Reading a minibinder interface on a STAS/SEC14 domain protein

The starting design is a 90-residue minibinder that lays its first helix across a mostly helical patch of the target, a STAS/SEC14 domain-containing protein from Bacteroidota. The binder's opening loop and third helix also reach the surface.

Target sequence: MKKKQTVYDKVNKLVVTELSGELDINDIEEWHQSLRTVLDTLEPATNFKILVNLFGFTALNFDAHKKFRTIIPELLAAYGWYVGYLRMFPEASVFIRSSANIRCIAAAHVHQDETKIRNYADNYSMRNESFFTDAAKAREWIESIPIPEATFLKN

Starting design: SSLNKLDPSKLTIDQLFDVEGFVRMKALKLLERKKASGELPGLTEEEAKAIAAEAVKRTMEKMPPGKPYSYDEIGELAAQVVEEVLKERQ

Near one end of that first helix, I13 and F17 rest on the target's F62 and H65. Further along, D14 and D18 form salt bridges with the target's K116, and R24, M25, L28 and E32 gather around its R87.

All structures and effects here come from computer prediction, and none is measured. Each mutant is built on the running best and compared with it. Replacements always refer to the binder.

What does N4G do in the opening loop, where N4 lies against the target's R118? Predicted affinity is far lower, and the binder can no longer be placed reliably. Glycine removes the side chain and loosens the backbone, but so peripheral a contact hardly explains the size of the drop.

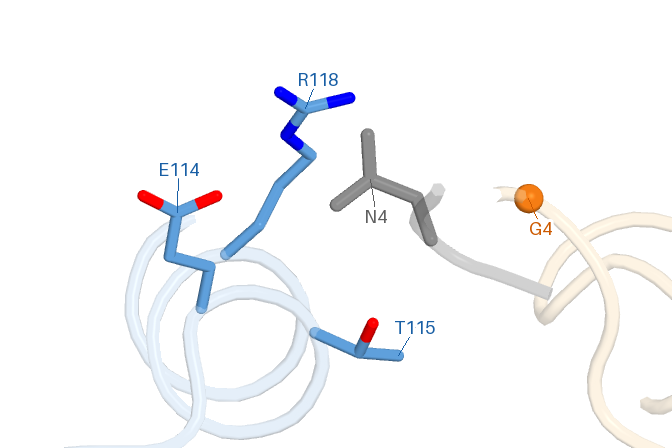
N4G on the earlier pose near target E114, T115 and R118, with the old side chain gray, the new one orange and target residues blue. Here and below, any dashes link polar atoms that lie close in one sampled model; the discussion ignores those that don't recur across predictions.

How does F22L/R24G/M25I fare? F22 grazes the target's M88, N119, N123 and Y124. R24 hydrogen-bonds to the R87 backbone and leans on M88 and P90, while M25 touches R87, M88 and Y124. Computed binding goes down sharply, leaving no dependable pose. Glycine and β-branched isoleucine may weaken the helix, though no single replacement can be blamed.

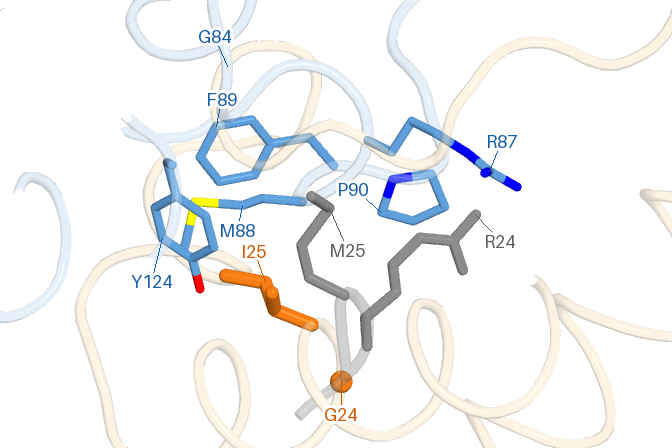
R24G and M25I on the earlier pose, near target R87, M88, P90 and Y124.

What follows from F17R, at a ring that sits against the target's F62, H65 and R69? The mutant is predicted to bind much worse, with its position uncertain. Arginine probably gives up aromatic packing while bringing positive charge close to the target's K66 and R69.

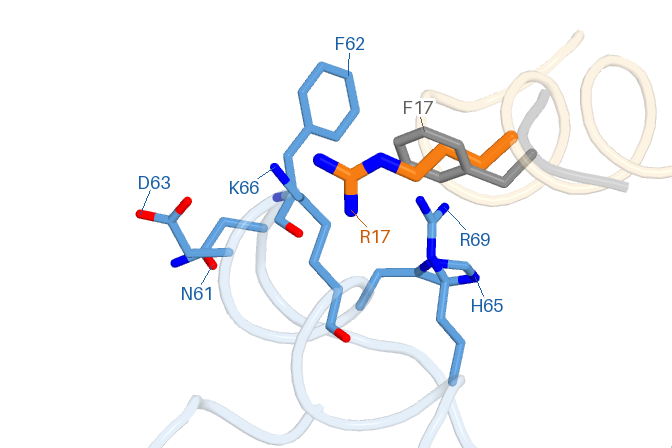
F17R on the earlier pose, near target F62, H65, K66 and R69.

What about L16Y/E32D/E76K? L16 only brushes the target's F62, E32 forms a salt bridge with R87, and E76 in the third helix has no lasting target contact. The modelled interaction gets stronger, and this becomes the running best. D32 keeps the salt bridge, while neither Y16 nor K76 steadily touches the target in this model, so the contacts leave the gain unexplained.

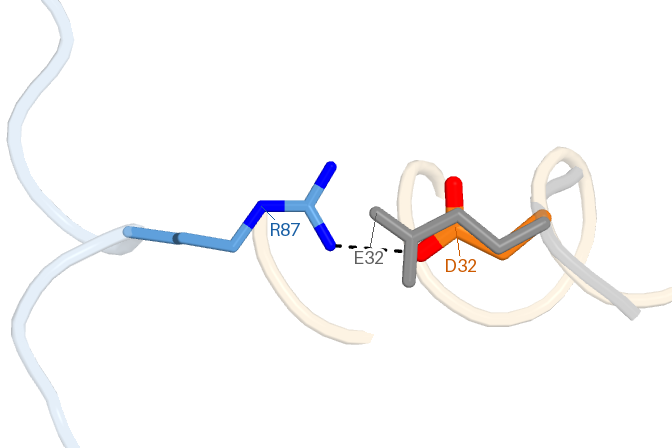
E32D beside target R87.

Where does R24Y lead, given the arginine's hydrogen bond to the target's R87 backbone and its contact with M88 and P90? Predicted affinity is higher, and the replacement is kept. Y24 loses the hydrogen bond but still lies on M88 and P90. A flat ring likely suits these nonpolar residues, and it removes a positive charge near R87.

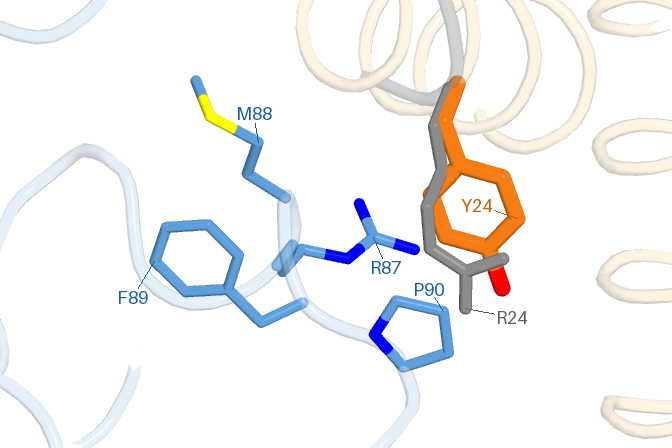
R24Y near target R87, M88, F89 and P90.

How does the design respond to I13L/F17L/L28A? I13 touches the target's N61, F62 and H65, F17 now spans F62, H65, K66 and R69, and L28 rests on R87. Computed binding falls steeply, and the pose becomes unreliable. All the new side chains are nonpolar, so lost shape and bulk are plausible causes, though their shares cannot be separated.

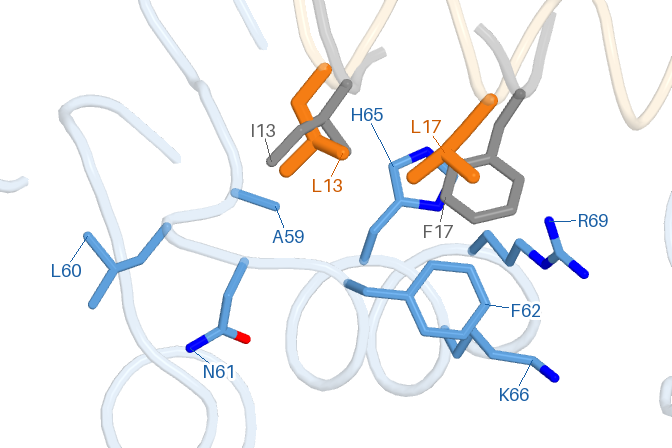
I13L and F17L near target N61, F62, H65, K66 and R69.

What is the effect of Y24D, at the ring covering the target's M88 and P90? The modelled interaction gets much weaker, with no trustworthy placement. Arginine and tyrosine both offer a sizeable surface to this nonpolar spot, whereas short, charged aspartate probably cannot cover it.

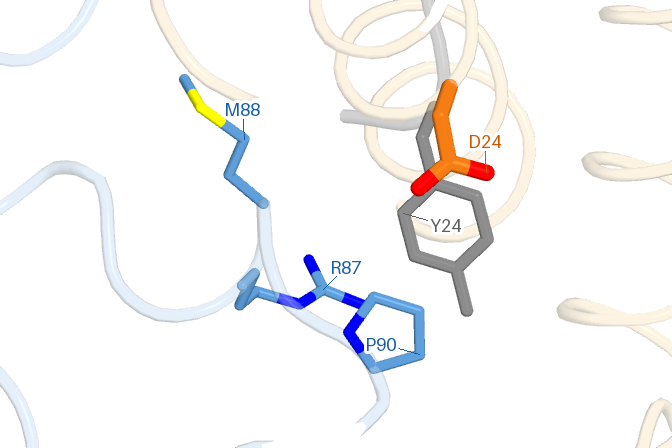
Y24D on the earlier pose, near target R87, M88 and P90.

What happens with F17Y, which adds a hydroxyl to the ring lying against the target's F62, H65, K66 and R69? This mutant is predicted to bind worse. Y17 holds on to F62 and H65 but loses K66 and R69. The binder's Y16, which touches F62 in the running best, also loses that contact. The site seems to fit phenylalanine closely enough that a hydroxyl shifts the packing.

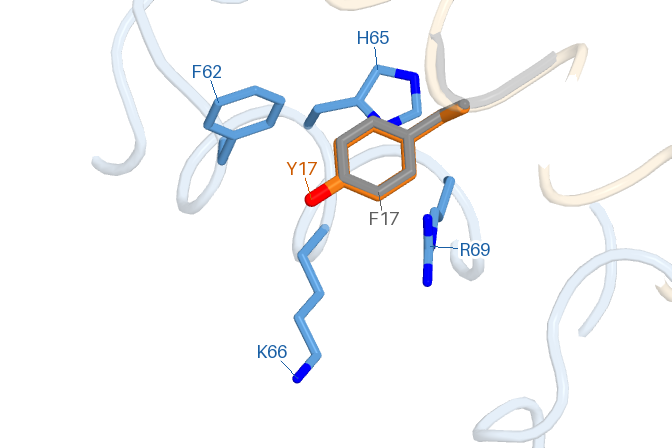
F17Y near target F62, H65, K66 and R69.

How does Y71D play out in the third helix, where the tyrosine lies on the target's T115 and N119? Predicted affinity is much lower, and the binding arrangement is no longer well defined. Aspartate likely lacks the reach and broad face to support this side of the interface.

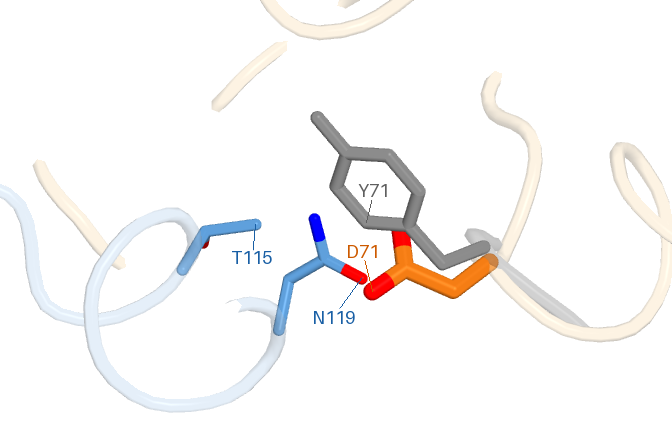
Y71D on the earlier pose, near target T115 and N119.

What comes of L3P/N4G/F22H? L3 has no regular target contact, N4 now touches the target's T115, and F22 skims M88, N119, N123 and Y124. Computed binding goes up, and all three replacements carry forward. H22 gains a hydrogen bond to Y124, P3 stays off the target, and G4 only grazes T115. The binder's L6 loses contact with T115, and its M25 with Y85. The new hydrogen bond is a plausible cause, but this mutant does not isolate it. N4G, so costly alone in the starting design, is tolerated in this setting.

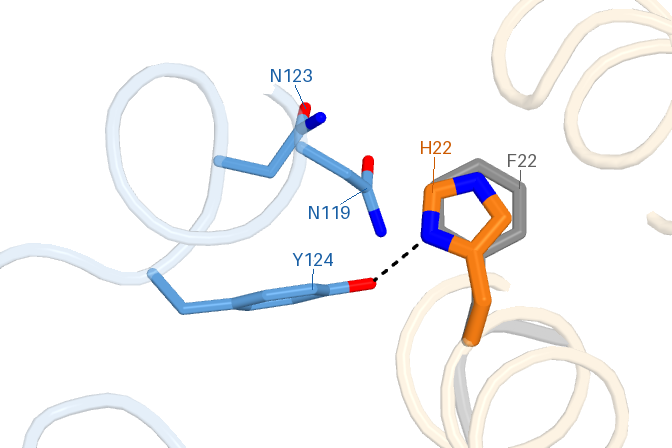
F22H near target N119, N123 and Y124.

What does M25A change, at a long side chain touching the target's R87, M88 and Y124? The design is predicted to bind better and becomes the running best. A25 reaches the same residues, although the binder's Y24 slips off M88. Alanine favors helices, and its small size may let this one settle closely against the target.

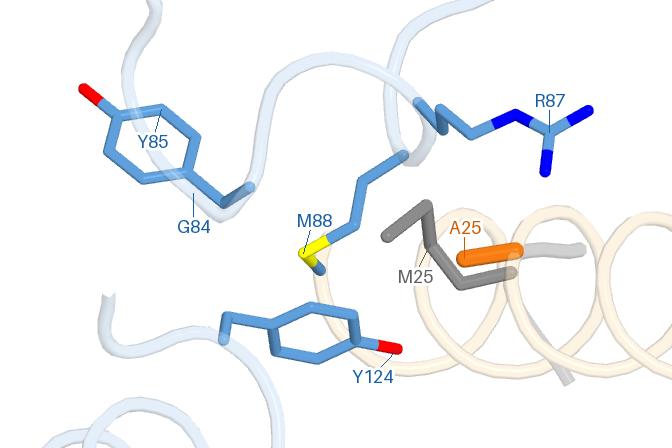
M25A near target Y85, R87, M88 and Y124.

What about Y71E, a longer acid than the aspartate tried earlier, in place of the ring on the target's T115 and N119? Computed binding goes down heavily, and no clear pose emerges. The extra length does not rescue it, which suggests that this position needs a broad, uncharged side chain.

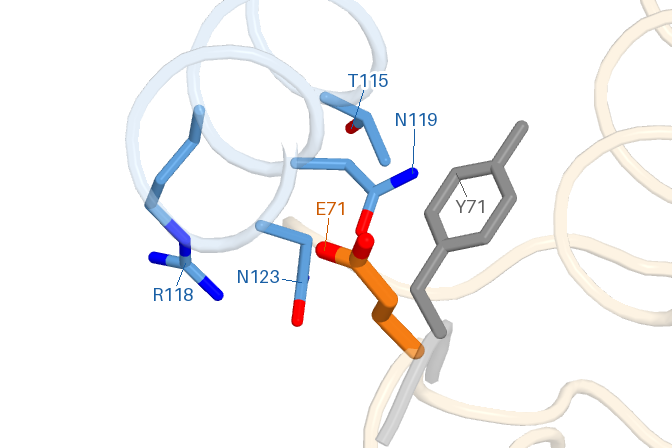
Y71E on the earlier pose, near target T115, R118, N119 and N123.

What results from H22F, where the histidine lies against the target's Y124 and hydrogen-bonds to it? The modelled interaction gets far weaker, and the placement is doubtful. Phenylalanine cannot make that bond, which supports a role for histidine in the earlier gain. Since earlier designs dock with F22, the reliance on histidine probably depends on the other replacements now present.

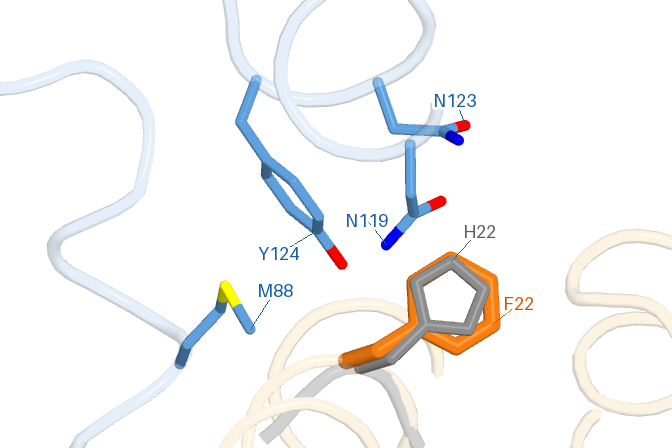
H22F on the earlier pose, near target M88, N119, N123 and Y124.

How does L6V/Y16P/F17Y turn out? L6 is back on the target's T115, Y16 touches F62, and F17 lies against F62, H65, K66 and R69. Predicted affinity is far lower, without a credible pose. F17Y is already unfavorable alone, and proline may add to the damage by disrupting the helix. The part played by L6V is unknown.

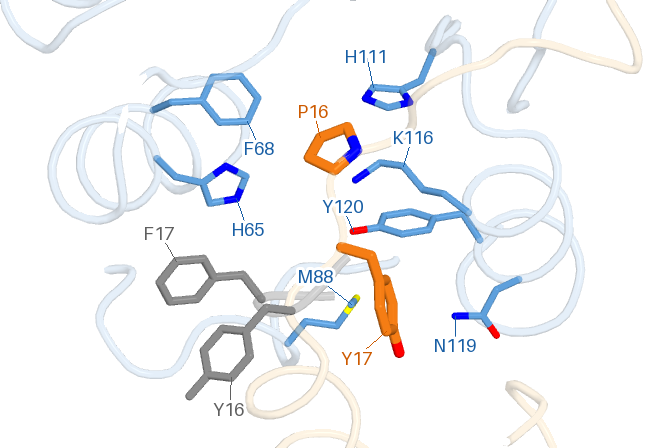
Y16P and F17Y on the earlier pose, with target H65, F68, K116 and Y120.

What does G21D do, at a glycine that lightly touches the target's M88 and Y124? The mutant is predicted to bind much worse, and its position cannot be resolved. The helix probably passes too close to the target here to admit a charged side chain.

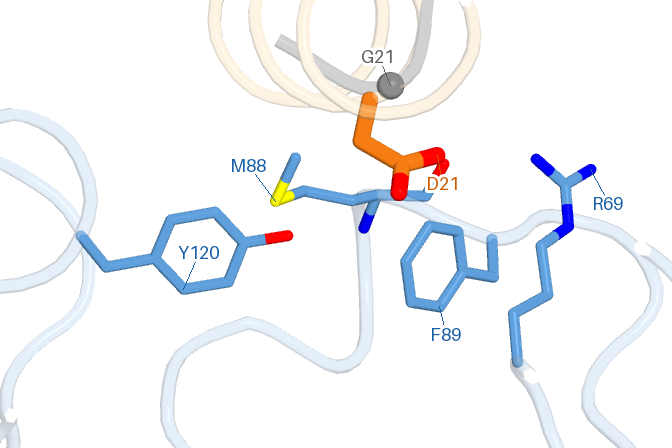
G21D on the earlier pose, near target R69, M88, F89 and Y120.

The best design overall carries L3P/N4G/L16Y/F22H/R24Y/M25A/E32D/E76K. Its predicted affinity is far higher than that of the start, and its interface is modelled with confidence.

Final design: SSPGKLDPSKLTIDQYFDVEGHVYAKALKLLDRKKASGELPGLTEEEAKAIAAEAVKRTMEKMPPGKPYSYDEIGKLAAQVVEEVLKERQ

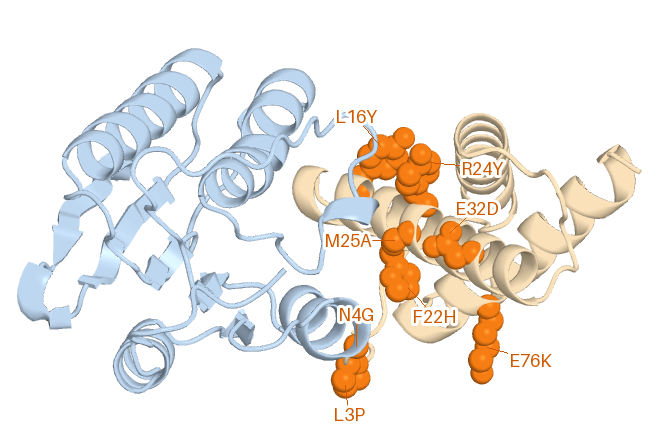
The final complex, with the target pale blue, the binder pale orange and the changed side chains as orange spheres.

For this target, the predictions favor an intact first helix with phenylalanine at 17 against the target's F62, H65, K66 and R69. They favor glycine at 21 and alanine at 25 near M88, histidine at 22 to hydrogen-bond with Y124, and tyrosine at 24 over P90. In the third helix, tyrosine at 71 covers T115 and N119.

The final model also keeps nonpolar I13 by the target's F62 and L28 by R87, with acidic D14 and D18 paired to K116 and D32 to R87, although none of these is tested alone. The predictions argue against acids at 21, 24 or 71, arginine or tyrosine at 17, and a return to phenylalanine at 22. Proline at 16 and glycine at 24 are also suspect, though each appears only alongside other replacements.